# Redesigning a minibinder for ribonuclease P protein

Our target was the ribonuclease P protein component from Oceanospirillaceae.

Target sequence: MTMHSYPRELRLLTGGDFQKVFDAVEIKVPDQRILILSRANGLDHPRIGFIISKKNIRRAVKRNLVRRIMRESFRLNQDKLPAHDMIIMVRKGAGEIGSDDLHRLAKKCWSRLNKKVNQVHSAK

Starting binder sequence: NFNLSEEEKKLFIAVLEEALEDLDDAKEWLRGRLEELKEEGGNEDEEKAVQIMIDSLEDESSDAYAIIFELKFGEDAIVDEALEEAREELQ

Modelled complex:
């Protein structure tokens, strides 16, 4: 039994998955070194995808570290996240964030995402 | 994103999306192979090699998505908006 599994249903896996978010971004969660884009997905759970370009993080080891830490943080926090498709985009400097700081950044971003989603719901 | 018309941008995006579909297929095949190796057990070195291949294809997918993002939104406009929102969140 896995309380915080990461099955394929929680992942943006295809170009169509990413395109749906790009076509109608609802929420932007900015930071100096990452940007999260999201939209409501009509499911009962969040989904996550990554854009970690060589332009912004030159070394593969650093790109993989960022991807795995953000994925792990998403996996551990999935019960608290909105039913949105989200794309994590790195910016310059993301590869220089230490592991502990990146975990902290991820948690901050999850909290900001929830706050913005609640604000949109409340403004209706 | 120098001098492209909207129709040229659409064509370029379509080409990138076709490449992304091929990358998606390759990644799916490798993920299936990785799962088989894990079920068999005793394949730790090969599992790492397959994971490196998957990670490499993820890098290529990310580069293509970054270009699509630039063609659709323009990097400067989105960066400016993100910085404005970051200032608001420091309140």
């Amino acid at each position: 039994m896995t309380m915080h599994s990461y099955p394929r249903e929680l992942r943006l896996l295809t170009g169509g998955d990413f395109q749906k978010v790009f076509d109608a971004v609802e929420i932007k969660v900015p930071d100096q070194r990452i940007l999260i884009l999201s939209r409501a997905n009509g499911l009962d759970h969040p989904r996550i995808g990554f854009i970690i370009s060589k332009k912004n993080i030159r070394r593969a080891v650093k790109r993989n570290l960022v991807r795995r830490i953000m994925r792990e943080s998403f996996r551990l926090n999935q019960d608290k996240l909105p039913a949105h498709d989200m794309i994590i985009m790195v910016r310059k400097g993301a590869g220089e964030i230490g592991s502990d700081d990146l975990h902290r950044l991820a948690k901050k971003c999850w909290s900001r995402l929830n706050k913005k989603v609640n604000q949109v719901h409340s403004a209706k | 994103n120098f001098n492209l018309s909207e129709e040229e941008k659409k064509l370029f995006i379509a080409v990138l999306e076709e490449a992304l579909e091929d990358l998606d297929d390759a990644k799916e095949w490798l993920r299936g192979r990785l799962e088989e190796l894990k079920e068999e057990g005793g394949n730790e070195d090969e599992e790492k090699a397959v994971q490196i291949m998957i990670d490499s294809l993820e890098d290529e997918s990310s580069d293509a998505y970054a270009i699509i993002f630039e063609l659709k939104f323009g990097e400067d406009a989105i960066v400016d908006e993100a910085l404005e929102e970051a200032r608001e969140e420091l309140q």

All structures and binding outcomes here were predicted by computer, and none was measured.

## The central helix and its neighbours

We began with binder Glu58 to Ile, which was predicted to be tolerated, with no real change in binding. On the binder's central helix, helix 2, the glutamate only grazed target Arg67, as did the isoleucine, so there was probably little to lose. The starting design remained the reference, the best so far on which each new design was built.

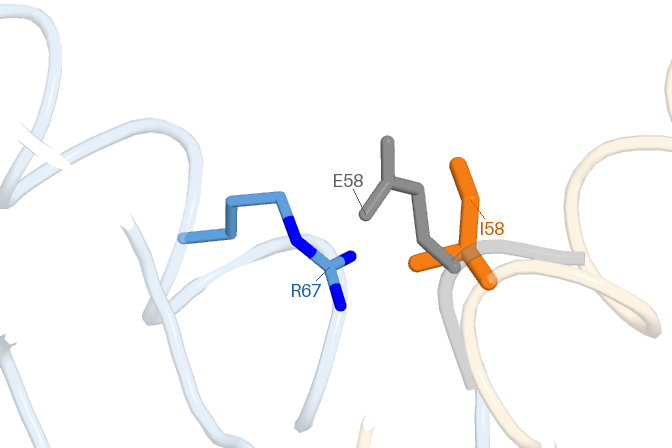
Binder Glu58 to Ile beside target Arg67, with the old side chain in gray, the new one in orange and the target in blue. Only one of the repeated predictions is pictured each time, with dashes for its possible hydrogen bonds; a bond that most other predictions lack is treated as absent in the text.

Next came binder Ser62 to Tyr with Val79 to Ser, a design predicted to bind worse. Ser62 had nestled against target Ile51 and Ile52 and hydrogen-bonded to the Ile52 backbone, while Val79, on helix 3, just reached target Arg91. The mutant could not be placed reliably. A bulky ring may not fit where serine sat, though either mutation could have been responsible.

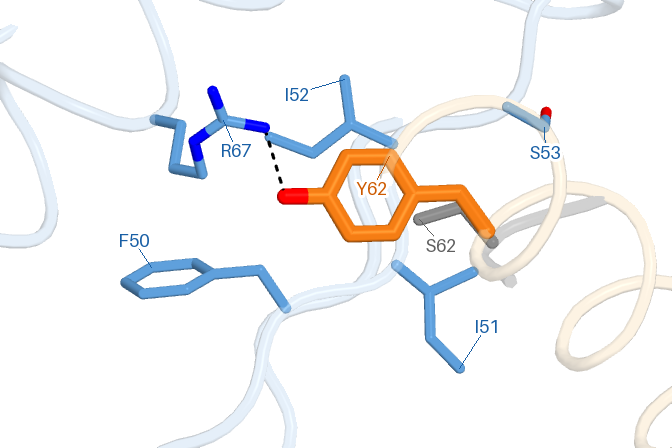
Binder Ser62 to Tyr near target Phe50, Ile51, Ile52, Ser53 and Arg67.

Binder Asp59 to Ile, on its own, was predicted to be damaging. This helix 2 aspartate had rested on target Arg63 and formed salt bridges with Arg63 and Arg67. The new pose was uncertain, but isoleucine has no charge to offer an arginine, which suggests that the pairing mattered.

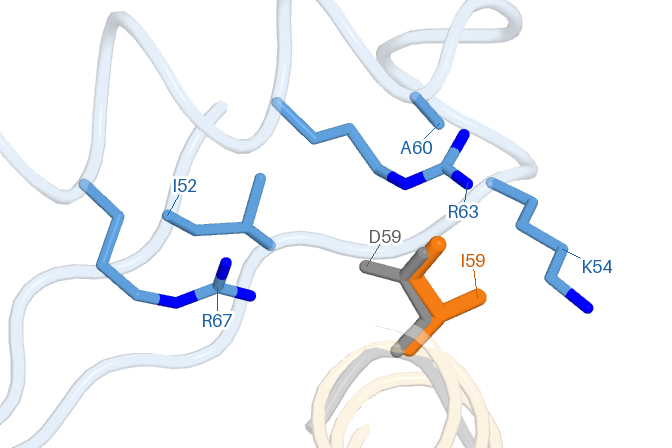
Binder Asp59 to Ile, overlaid on the earlier pose, near target Arg63 and Arg67.

With binder Ala66 to Asp and Glu75 to Pro, predicted binding was far worse. Ala66, on helix 2, had lightly touched target Ile51 and Ser53, and Glu75, on helix 3, had made a salt bridge with target Lys55. No dependable pose emerged. Possible causes include a charge beside isoleucine, the lost bridge and proline's constraint on the backbone.

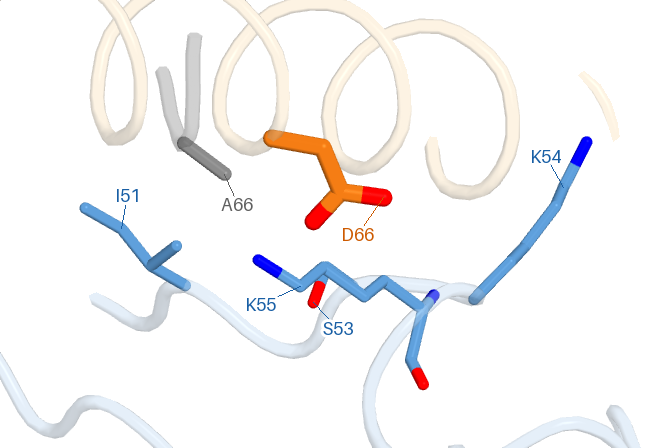
Binder Ala66 to Asp, overlaid on the earlier pose, near target Ile51, Ser53, Lys54 and Lys55.

## The flanks of the interface

Binder Asp22 to Ser together with Leu83 to Ile was predicted to be advantageous. Position 22, on helix 1, had no lasting target contact before or after. On helix 3, Leu83 had skimmed target Arg91, whereas isoleucine settled against target Pro30. That nonpolar contact may have helped, but we cannot separate the two mutations. Both went into the new reference.

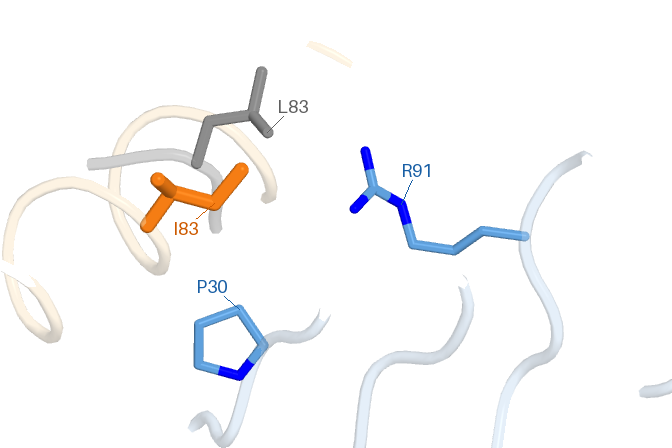
Binder Leu83 to Ile with target Pro30 and Arg91.

The design carrying binder Lys72 to Gln and Ile78 to Gly was predicted to bind worse. Lys72, on helix 2, had formed a salt bridge with target Asp23, and Ile78, on helix 3, had leaned on target Lys28. The mutant's placement was unclear. Glutamine removes the charge, while glycine removes the side chain and tends to loosen helices, so either could have hurt.

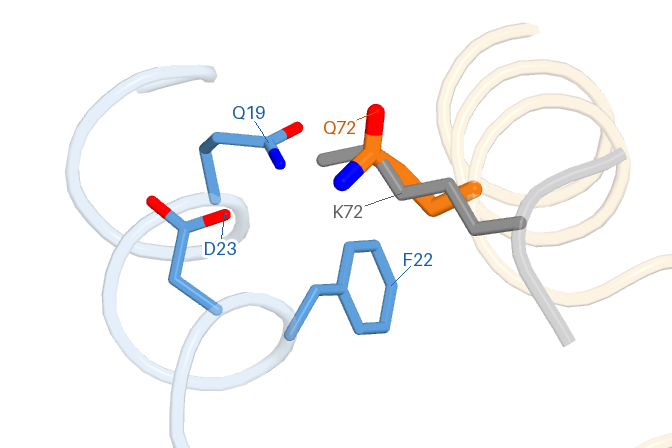
Binder Lys72 to Gln beside target Gln19, Phe22 and Asp23.

Pairing binder Glu28 to Tyr with Lys72 to Gln was predicted to be severely damaging. Glu28, on helix 1, had paired with target Arg8, so this design gave up that salt bridge as well as the one to target Asp23. It had no trustworthy pose. Two setbacks cast suspicion on Lys72 to Gln, although it was never tried alone.

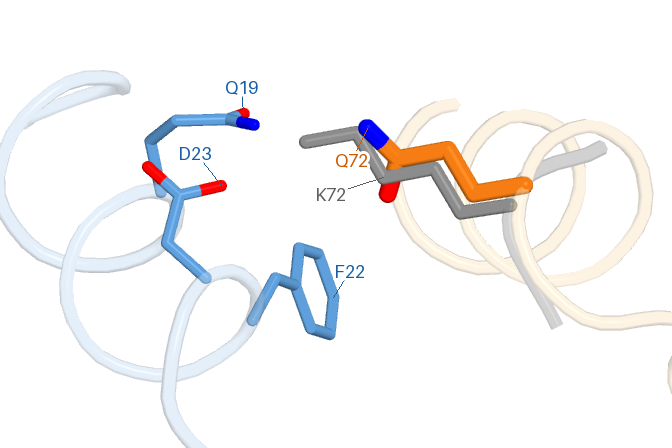
Binder Lys72 to Gln, overlaid on the earlier pose, with target Gln19, Phe22 and Asp23.

Binder Glu58 to Trp with Glu81 to Asp was predicted to be tolerated, and the reference stood. The tryptophan traded a glancing contact with target Arg67 for packing against target Leu13 and Phe18. On helix 3, the shorter acid at 81 kept its salt bridge to target Lys28. Notice that extra hydrophobic contact brought no evident net gain.

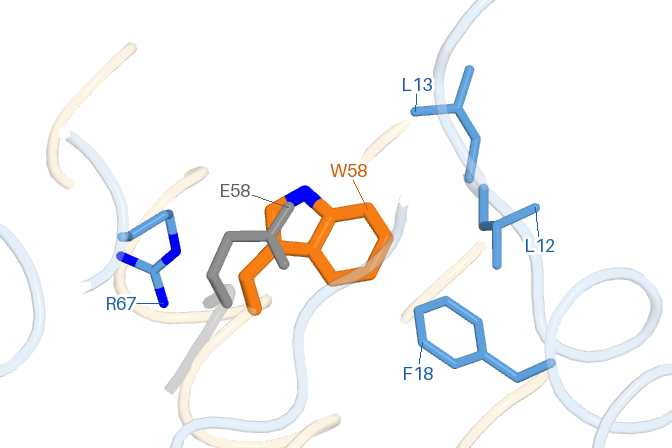
Binder Glu58 to Trp among target Leu12, Leu13, Phe18 and Arg67.

The single mutation of binder Glu17 to Lys left predicted binding about the same. From helix 1, the glutamate had scarcely reached target Gln19, while the lysine lay against it and made a hydrogen bond. That contact apparently added little, and the mutation was not kept from this design.

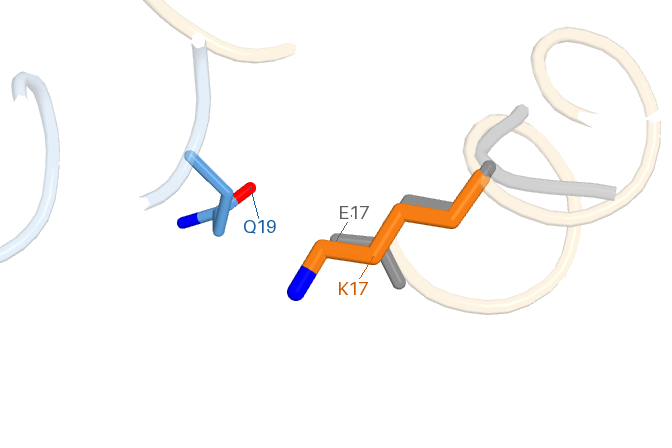
Binder Glu17 to Lys next to target Gln19.

Changing binder Asp24 to His and Arg31 to Met, both on helix 1, was predicted to be neutral. Asp24 had rested on target Thr14 and hydrogen-bonded to the Gly15 backbone, and histidine moved both kinds of contact to target Leu13. Methionine removed a positive charge near target Arg11. These effects may have been small or may have cancelled, and the reference was unchanged.

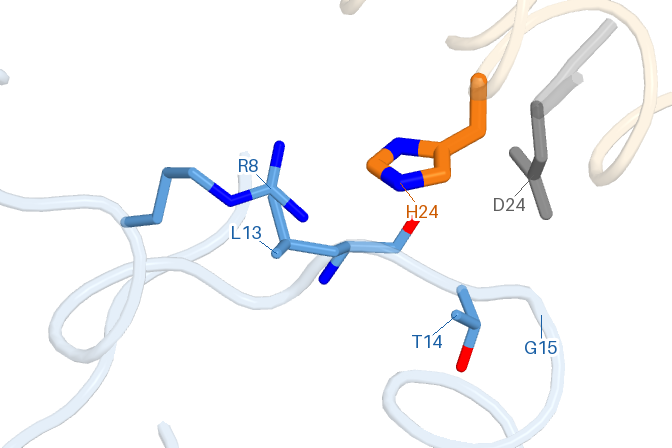
Binder Asp24 to His near target Arg8, Leu13, Thr14 and Gly15.

## The hydrophobic patch and its charged rim

For binder Tyr65 to Lys with Phe69 to Leu, the prediction was far worse binding. Both sat on helix 2. Tyr65 had covered target Gly15, Phe18 and Ile51 and hydrogen-bonded to the Gly15 backbone, while Phe69 had lain against target Phe22, Leu37 and Met89. Without a reliable new pose, we can only infer that this greasy surface disfavored the charge, the smaller side chain at 69, or both.

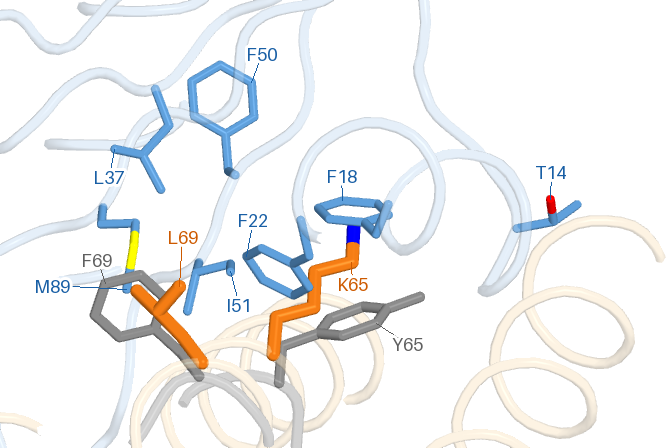
Binder Tyr65 to Lys and Phe69 to Leu, overlaid on the earlier pose, with target Phe18, Phe22, Leu37, Ile51 and Met89.

Binder Asp63 to Glu plus Ile68 to His, also on helix 2, was predicted to be highly damaging. Asp63 had held target Lys54 through packing, a salt bridge and a backbone hydrogen bond, and Ile68 had met target Phe22. The resulting pose was uncertain. A longer acid might have spoiled the fit at Lys54, and a more polar histidine might have suited Phe22 less well.

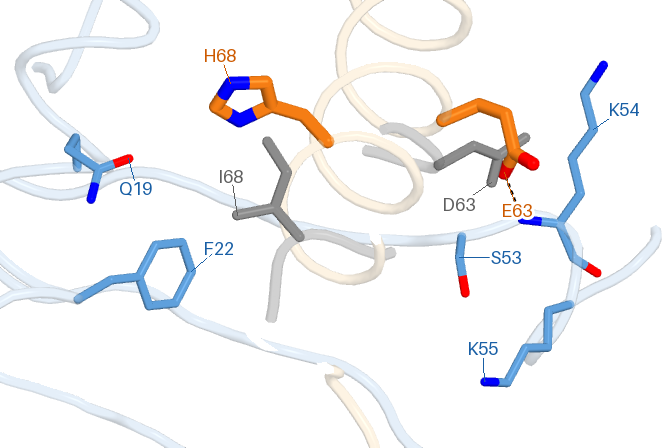
Binder Asp63 to Glu and Ile68 to His near target Phe22, Ser53 and Lys54.

Then came binder Glu58 to Gln with Glu85 to Gln, predicted to bind worse. In the reference, Glu58 only brushed target Arg67, whereas Glu85, on helix 3, formed a salt bridge with target Lys28. The new contacts could not be trusted. Since position 58 had accepted other uncharged residues, the lost bridge was the likelier cause, though unproven.

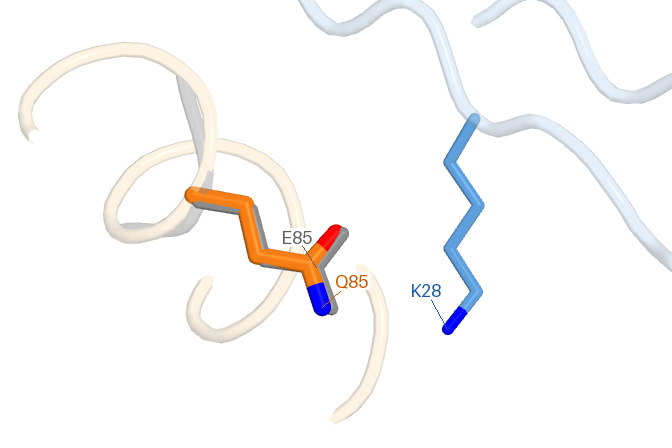
Binder Glu85 to Gln beside target Lys28.

Combining binder Glu17 to Lys with Ile83 to Glu gave a design predicted to bind better. Position 17 only grazed target Gln19 before and after, and Glu83 lay against target Pro30 as isoleucine had, so the contacts did not explain the gain. Lys17 alone had been neutral, which pointed to Glu83 or to the combination. This became the reference.

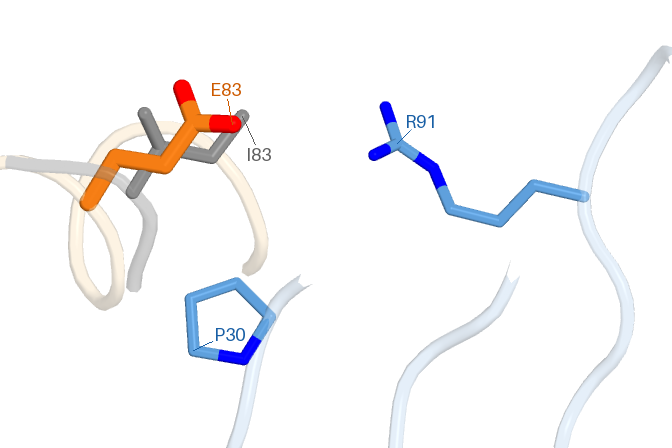
Binder Ile83 to Glu with target Pro30 and Arg91.

Binder Glu58 to Gln with Phe69 to Tyr was predicted to be damaging. Tyrosine kept the ring's contacts with target Phe22, Leu37 and Met89, and position 58 shifted its faint touch from target Arg67 to Phe50. A hydroxyl may be costly in such nonpolar surroundings. However, both designs containing Gln58 had fared worse, so we cannot clear that mutation.

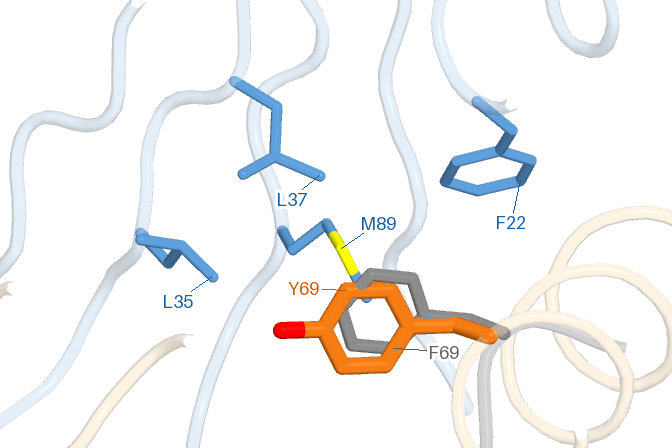
Binder Phe69 to Tyr among target Phe22, Leu35, Leu37 and Met89.

With binder Tyr65 to Leu alone, the design was predicted to bind far better. Leucine kept the packing against target Phe18 and Ile51 but lost the contact with Gly15, hydrogen bond included. Binder Leu20 now met that glycine instead. A compact hydrophobic side chain probably fitted better than tyrosine, without the charge that lysine had brought. We carried this design forward as the reference.

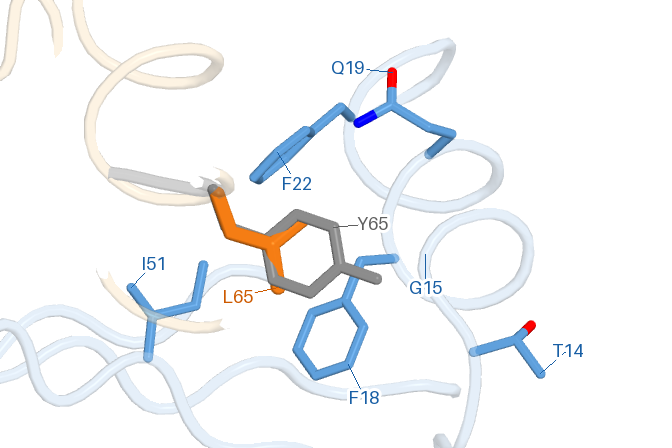
Binder Tyr65 to Leu near target Gly15, Phe18, Phe22 and Ile51.

## Around target Lys54

Predicted binding was worse for binder Leu20 to Tyr with Glu60 to Leu. On helix 1, tyrosine sat against target Gly15 as leucine had. On helix 2, Glu60 had made a salt bridge with target Lys54, while its replacement found no steady partner. Losing that bridge was a plausible cause, although the larger ring at 20 may have contributed.

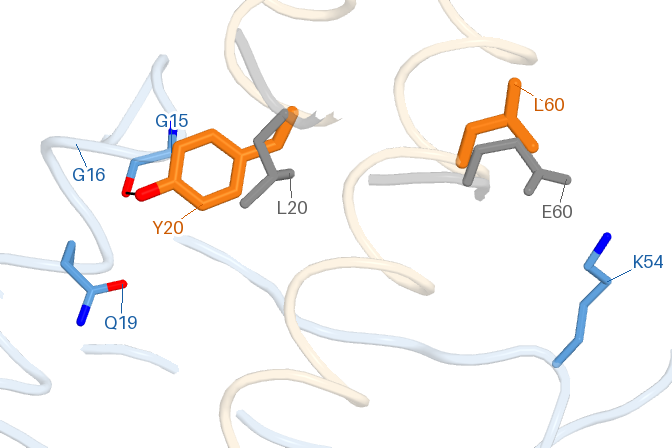
Binder Leu20 to Tyr and Glu60 to Leu with target Gly15, Gly16, Gln19 and Lys54.

Binder Asp63 to Glu with Glu75 to Tyr was predicted to be damaging. Glu63 kept the hydrogen bond to the target Lys54 backbone but lost the salt bridge, and its packing moved to target Ser53. Glu75, by now paired with target Arg91, gave way to a tyrosine that hydrogen-bonded to Arg91 and pressed against it and Met89. The new contacts apparently did not repay the lost charge pairs.

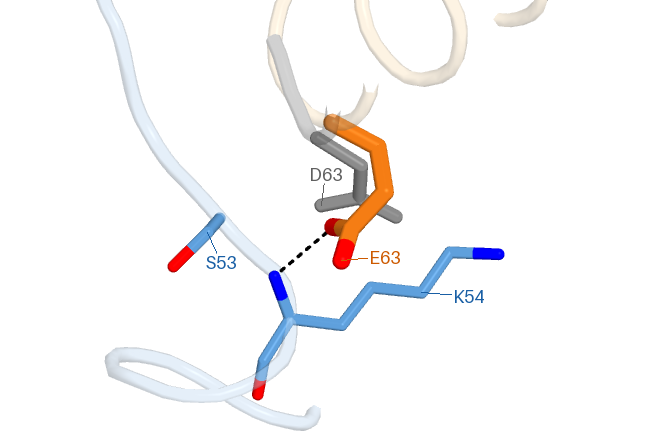
Binder Asp63 to Glu beside target Ser53 and Lys54.

## The interface as a whole

The best design overall was the one that introduced Tyr65 to Leu. It also carried Glu17 to Lys, Asp22 to Ser and Leu83 to Glu, by way of Ile, and was predicted to bind far better than the starting binder.

Final binder sequence: NFNLSEEEKKLFIAVLKEALESLDDAKEWLRGRLEELKEEGGNEDEEKAVQIMIDSLEDESSDALAIIFELKFGEDAIVDEAEEEAREELQ

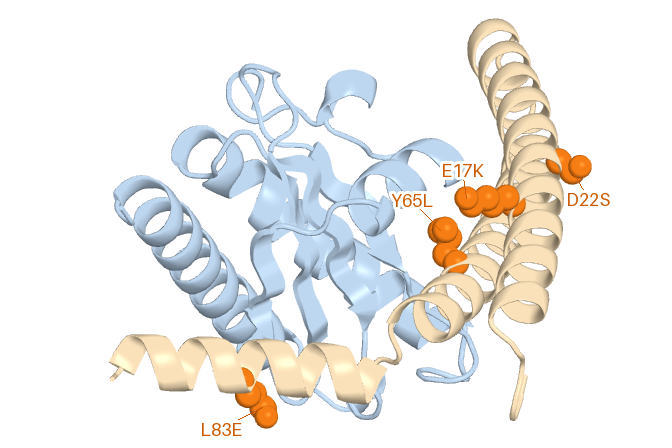
The final complex, with the target in pale blue, the binder in pale orange and side chains that differ from the start as orange spheres.

So what did this target want? The predictions favored a hydrophobic face on binder helix 2, with Leu65 against target Phe18 and Ile51, Phe69 against target Phe22, Leu37 and Met89, and Ile68 and Phe73 also meeting Phe22. Nearby, they favored keeping the small Ser62 at the target's Ile52 backbone.

Around that face, they favored binder acids opposite the target's basic residues: Asp59 with Arg63, Glu60 and Asp63 with Lys54, Glu28 with Arg8, Glu75 with Arg91 and Glu85 with Lys28. Binder Lys72 supplied the reverse pairing with target Asp23, and binder Glu83 lay against target Pro30.

The evidence was cleanest for Leu65 and Asp59, each isolated by a single mutation, while the rest came from paired mutations or modelled contacts. With that caution, the predictions argued against removing salt bridges, lengthening the acid at 63, adding bulk at 62, putting charged or polar groups on the hydrophobic face, and placing proline or glycine in helix 3.